# Mutating a helical minibinder against SdhE

Target, the FAD assembly factor SdhE from Alphaproteobacteria: MINYKNNLKKKILFRLIYTGTKESDILFKKYFINKIEDFNLEELNTIIQILSEFSDTEILSLLKKETINNKYDSFINKIIEK

Starting binder, 72 residues: SGEFSRELAIMEALLKDGIGNPRIRSLPERAISLIREFEDVERNSGDQVALASLRRQIQATKAELRVAHENQ

Predicted structure:
Amino acid sequence: MINYKNNLKKKILFRLIYTGTKESDILFKKYFINKIEDFNLEELNTIIQILSEFSDTEILSLLKKETINNKYDSFINKIIEK
Amino acid sequence: SGEFSRELAIMEALLKDGIGNPRIRSLPERAISLIREFEDVERNSGDQVALASLRRQIQATKAELRVAHENQ
């Protein structure tokens, strides 16, 4: 369990090391990187799904609440408020 | 926020217990050291030749870390 959870954290961190915009640098640090130790297993899997389904620009728009995705809206609201 | 703020946070997170690859923990440590030096040069002198050299070294360290991770 702990090793699997840590592997998910590594996957997220390595995906985020190669993002391409300065605005995404700020928000990805705030909402994903700085909180990485606080996410439970289900949340880590959801983050991985979001990172795989959307471009950096689309994720940024979701985090800024400029677009809403019905599947992930509840999760996005939770991590912004957390 | 600084030019390498996201990378710094990532490298610090990779060094926490159980998250990073044990064989390559020196790469995140090297990246952090380079980023801190970059911040120091930027704040104190702004020496553009030194900053360009440090920027290249930071990017090379990120690439090396990517290769080490992919070879797991």
């Amino acid at each position: 369990m702990i090793n699997y959870k840590n592997n998910l954290k590594k996957k997220i961190l390595f995906r985020l090391i190669y993002t391409g915009t300065k605005e995404s640098d700020i928000l990805f640090k705030k909402y994903f990187i700085n909180k990485i130790e606080d996410f439970n297993l289900e949340e880590l899997n959801t983050i991985i799904q979001i990172l795989s389904e959307f471009s950096d620009t689309e994720i940024l728009s979701l985090l800024k609440k400029e677009t809403i995705n019905n599947k992930y809206d509840s999760f996005i609201n939770k991590i912004i408020e957390k | 926020s600084g030019e390498f703020s996201r990378e710094l946070a990532i490298m610090e997170a990779l060094l926490k217990d159980g998250i990073g690859n044990p064989r390559i923990r020196s790469l995140p440590e090297r990246a952090i050291s380079l980023i801190r030096e970059f911040e120091d040069v930027e704040r104190n002198s702004g020496d553009q030749v030194a900053l360009a050299s440090l920027r290249r070294q930071i990017q090379a360290t990120k690439a090396e870390l990517r290769v080490a991770h992919e070879n797991q």

The site on SdhE was mostly helical, with a hydrophobic patch (Leu13, Phe14, Leu16, Ile17, Ile33), nearby charges (Lys9, Lys10, Asp25, Lys29, Glu37) and a loop carrying Tyr18 and Thr19. The binder met it mainly through helices 1 and 3. All structures and outcomes here were computed, so they are plausible estimates rather than measurements. Each mutant was built on, and compared with, the best design so far, the incumbent.

## D17L

Binder Asp17, in helix 1, only grazed target Asn6. The predicted interaction gained greatly in strength with D17L, which became the incumbent. Leu17 lay against target Asn6, Lys9 and Lys10, and the backbone hydrogen bond from binder Gly18 moved from Asn6 to Lys10. Leucine probably suited the lysines' hydrocarbon stems.

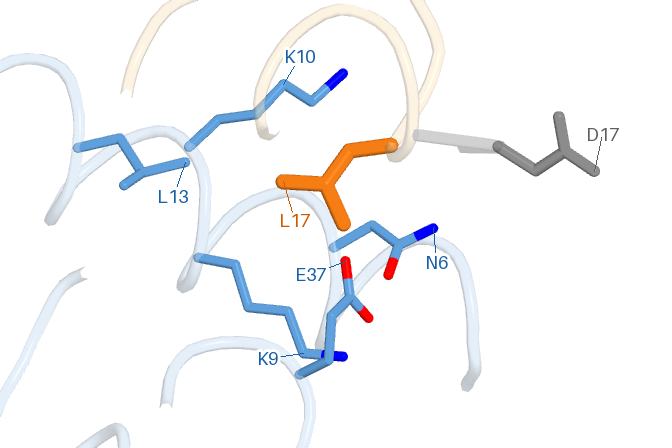
D17L (old side chain gray, new orange) with target Asn6, Lys9, Lys10, Leu13 and Glu37 (blue). Here and below, any dashes link polar atoms that lie close in one sampled model; some don't hold up in repeat predictions, and the text doesn't count them.

## K62W

Binder Lys62, in helix 3, touched target Ile17 and Tyr18, its backbone hydrogen-bonding to the latter. Predicted binding deteriorated after K62W, and the incumbent stood. Tryptophan found no lasting contact, perhaps being too bulky to lie where lysine had.

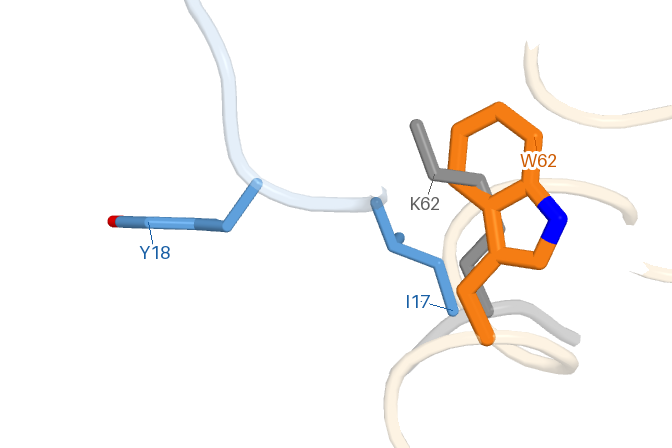
K62W with target Ile17 and Tyr18.

## I10A

Binder Ile10, in helix 1, rested against target Leu13, Leu16, Ile17 and Ile33. Relative to the incumbent, I10A made a far better predicted binder and was carried forward. Alanine only brushed the patch, but binder Met11 reached target Ile17 and the backbone of binder Arg66 bonded to target Tyr18. The smaller residue may have let both helices settle closer.

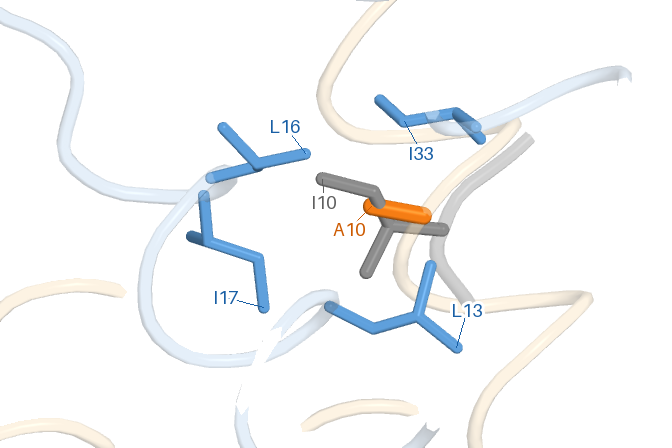
I10A with target Leu13, Leu16, Ile17 and Ile33.

## A10L

Binder Ala10 lightly touched target Leu13, Ile17 and Ile33. The A10L mutant lost predicted affinity and was dropped. Leucine recovered isoleucine's contacts, but the new Met11 and Arg66 contacts vanished, as did binder Arg6's hydrogen bond to target Thr19. Bulk here again seemed to prop the surfaces apart.

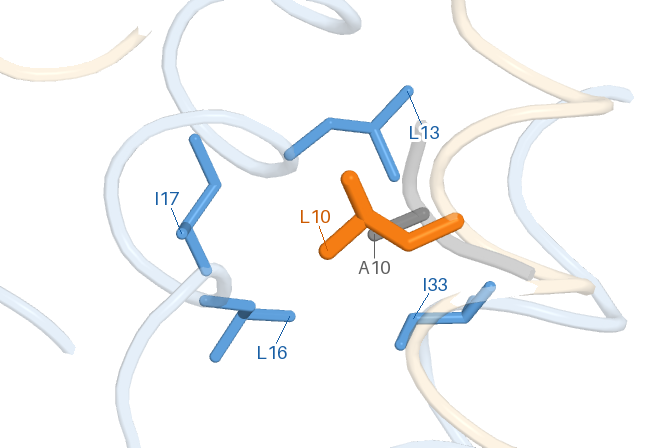
A10L with target Leu13, Leu16, Ile17 and Ile33.

## E3M+L65R

Binder Glu3, in a loop, skimmed target Asp25, while Leu65 in helix 3 leaned on target Phe14. The mutant was predicted to bind far worse and was discarded. No reliable pose emerged to explain why. A charge beside Phe14 may have been costly, but neither mutation was isolated.

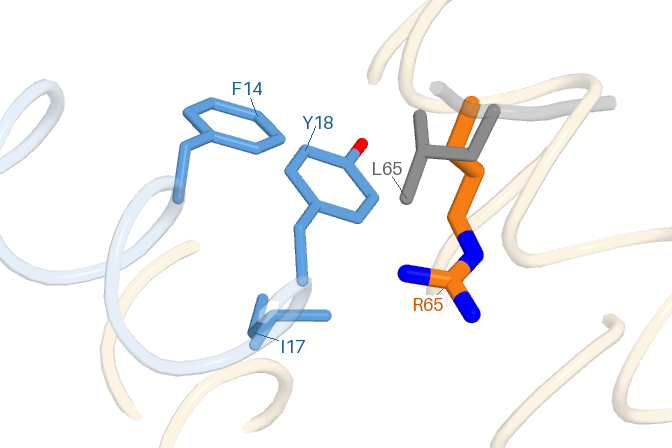
L65R with target Phe14, Ile17 and Tyr18.

## K16R

Binder Lys16, in helix 1, had no persistent target contact. The K16R sequence bound about as tightly in the model, leaving the incumbent in place. Arginine just reached target Glu37, apparently too weakly for the opposite charges to matter.

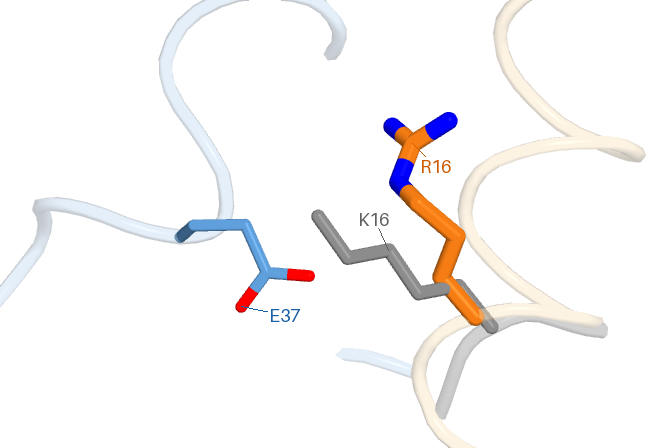
K16R with target Glu37.

## R6V+L14M

In helix 1, binder Arg6 hydrogen-bonded to target Thr19 and the backbone of Leu16 and Ile17, and formed a salt bridge with Asp25. Binder Leu14 touched target Lys10, Leu13 and Phe14. The modelled interaction lost much strength against the incumbent, which stayed. Val6 merely touched Asp25, while Met14 exchanged Lys10 for Ile17. Losing the polar bonds was a likely cause, though L14M may have contributed.

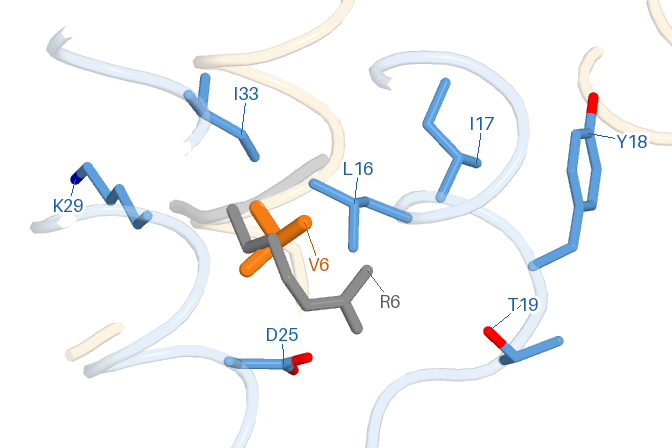
R6V with target Leu16, Ile17, Thr19 and Asp25.

## L17W

Binder Leu17 sat against target Asn6, Lys9 and Lys10. Computed binding deteriorated sharply after L17W, so leucine stayed. Tryptophan met target Glu37 instead, and binder Glu7 came near the like-charged target Asp25. The large ring probably did not fit and shifted the pose.

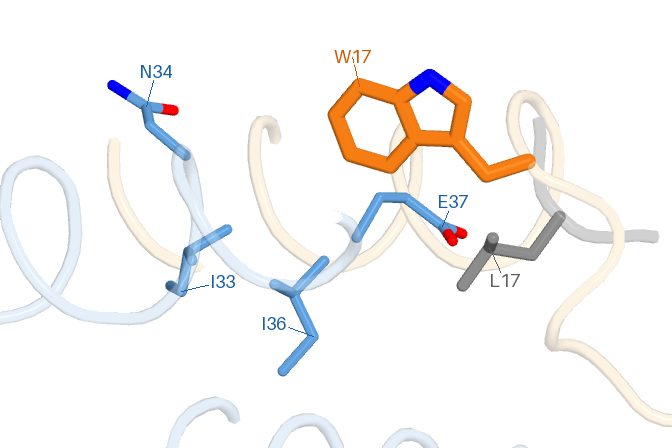
L17W, with the old binder overlaid on the new pose, near target Ile33, Asn34, Ile36 and Glu37.

## K62V+H69L

In helix 3, binder Lys62 held target Tyr18, and binder His69 touched target Phe14. The pair of mutations made a far poorer predicted binder and was dropped. The complex could not be modelled with confidence, leaving the cause unresolved.

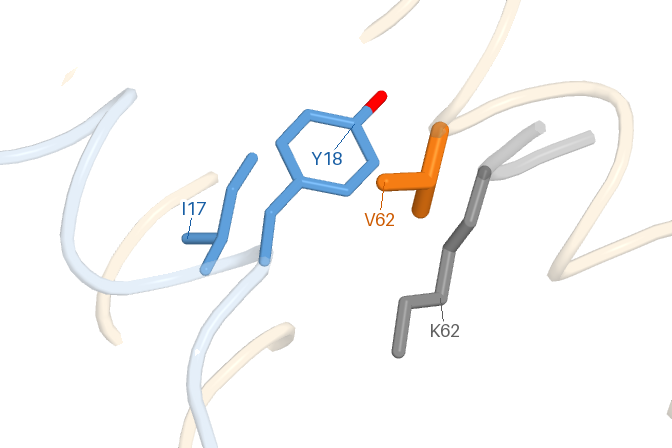
K62V with target Ile17 and Tyr18.

## G18R

Binder Gly18, in the loop after helix 1, hydrogen-bonded through its backbone to target Lys10. The G18R mutant lost computed affinity and was set aside. That bond disappeared and arginine found no steady partner, suggesting that the loop relied on a conformation easiest for glycine.

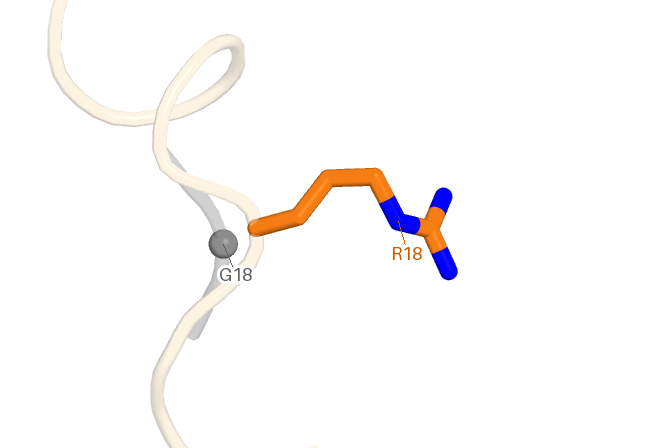
G18R, with no target residue close enough to draw.

## R6Q+K62M

Binder Arg6 bonded to target Leu16, Ile17, Thr19 and Asp25, and binder Lys62 to target Tyr18. This mutant was expected to bind far worse and was not kept. Of those bonds, only Gln6's to the Leu16 backbone remained. Met62 grazed target Ile17, and binder Glu7 approached target Asp25. Either mutation could have been responsible.

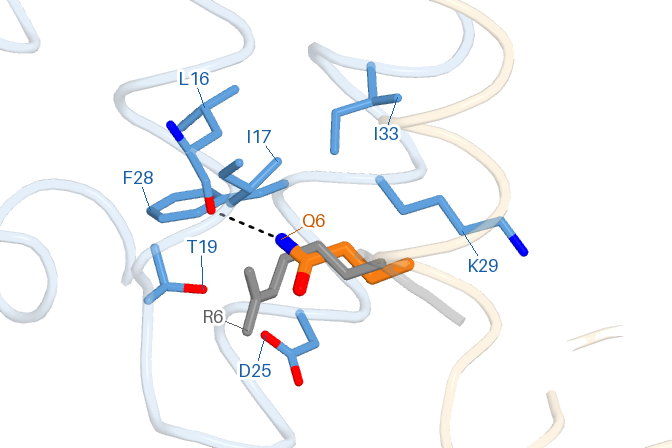
R6Q with target Leu16, Ile17, Thr19, Asp25, Lys29 and Ile33.

## L65M

Binder Leu65 lay against target Phe14. The L65M sequence bound more loosely in the model, and the incumbent held. Methionine only skimmed target Phe14, Ile17 and Tyr18, and binder Lys62 let go of Tyr18. Branched leucine probably fitted the phenyl ring more snugly.

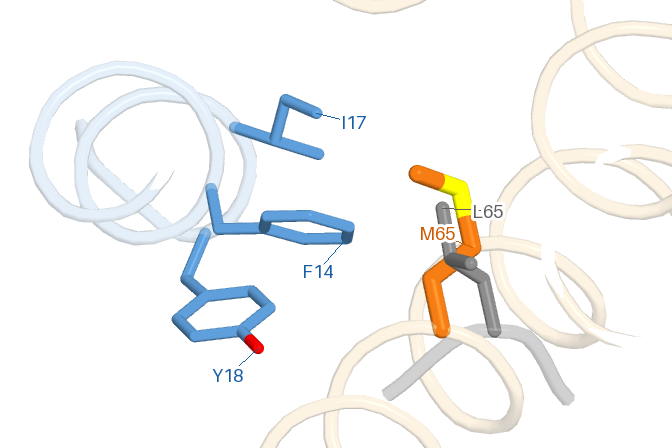
L65M with target Phe14, Ile17 and Tyr18.

## E7G

Binder Glu7, in helix 1, made glancing contact with target Ile17. The predicted interaction lost strength with E7G, which was dropped. The contacts were unchanged and offered no explanation, although glycine may have destabilized the helix.

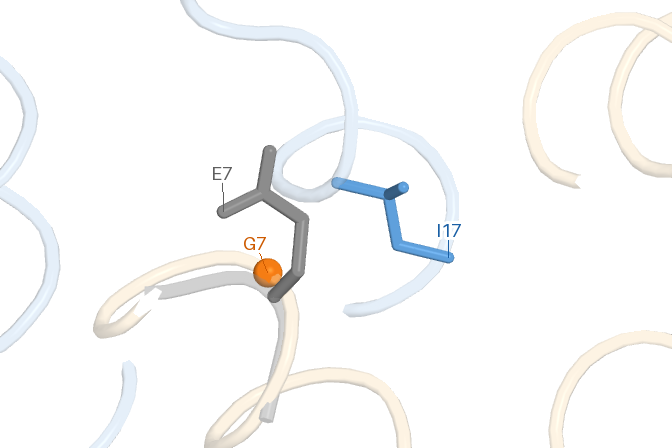
E7G with target Ile17.

## K62R+L65Y

Binder Lys62 and Leu65 touched target Tyr18 and Phe14, respectively. Modelled binding deteriorated greatly after K62R+L65Y, and neither was kept. Both new residues retained those partners and added target Ile17, but binder Leu14 lost Phe14. Together the larger side chains may have crowded helix 1 away.

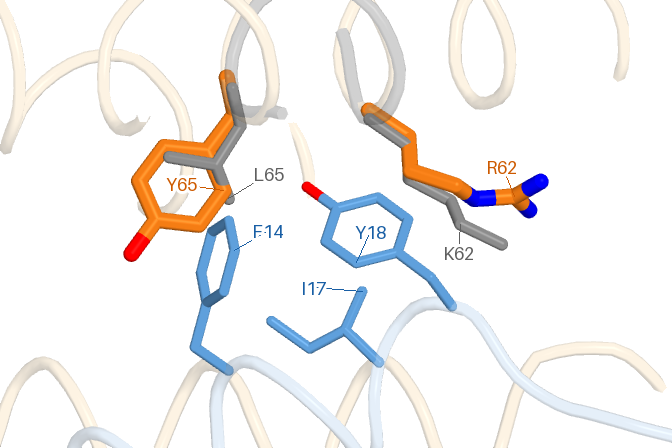
K62R+L65Y with target Phe14, Ile17 and Tyr18.

## G18A+K62I

The backbones of binder Gly18 and Lys62 bonded to target Lys10 and Tyr18, respectively. These mutations made a far poorer predicted binder than the incumbent, which remained. Both bonds were lost, as was binder Arg66's to Tyr18. Disruption at both positions probably contributed.

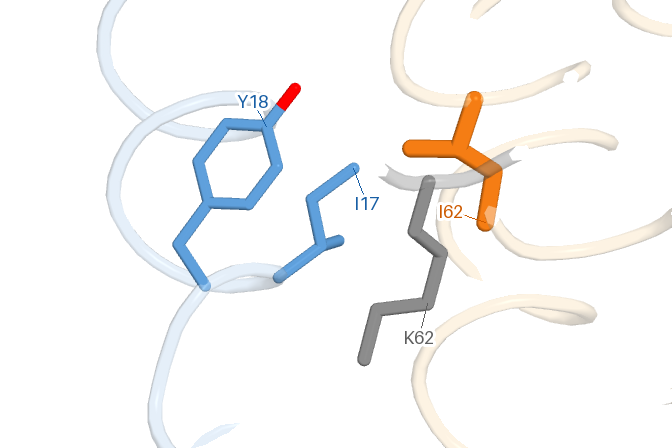
K62I with target Ile17 and Tyr18.

## G20E+H69E

Binder Gly20, in a loop, had no stable target contact, while binder His69 touched target Phe14. The mutant roughly kept its predicted affinity and was not adopted. Glu20 stayed free and Glu69 still met Phe14, suggesting tolerance at both positions. Binder Ala10 gained target Ile17, while Arg6's bond to target Thr19 and Lys62's hold on target Tyr18 lapsed.

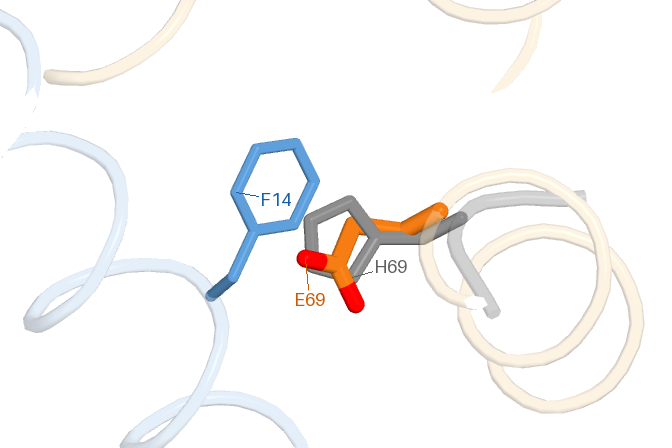
H69E with target Phe14.

## R6H+G20E

Binder Arg6 made its hydrogen bonds and its salt bridge to target Asp25, while binder Gly20 had no partner. The mutant was predicted to bind better and became the incumbent. His6 lost the salt bridge but still bonded to target Thr19 and the Leu16 and Ile17 backbone, and nestled against Ile17 and Asp25. Glu20 made no lasting contact. A compact ring offering the same hydrogen bonds may have helped, though R6H was never tried alone.

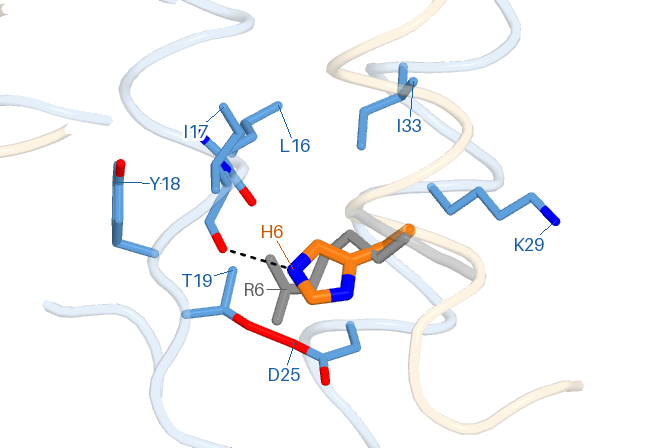
R6H with target Leu16, Ile17, Thr19 and Asp25.

## The resulting design

The best design carried R6H+I10A+D17L+G20E. Its interface was confidently modelled, and it was predicted to bind far better than the start.

Final sequence: SGEFSHELAAMEALLKLGIENPRIRSLPERAISLIREFEDVERNSGDQVALASLRRQIQATKAELRVAHENQ

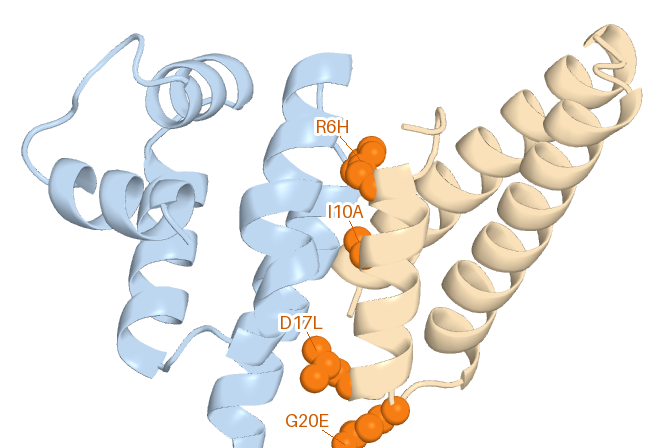
The final complex, with the target pale blue, the binder pale orange and the mutated side chains as orange spheres.

In binder helix 1, the predictions favored a hydrogen-bonding residue at position 6, histidine or arginine, able to reach target Thr19 and the adjacent backbone. They favored small alanine at 10 over the hydrophobic patch, and leucine at 17 against target Lys9 and Lys10, followed by glycine at 18. Binder Leu14 covered target Leu13 and Phe14. In helix 3, they favored lysine at 62 beside target Tyr18 and leucine at 65 on target Phe14.

They disfavored bulk at binder position 10, tryptophan at 17 or 62, glycine at 7, and every tested design that replaced Gly18, Lys62 or Leu65. Fit across both helices appeared to matter more than extra contacts from any one side chain.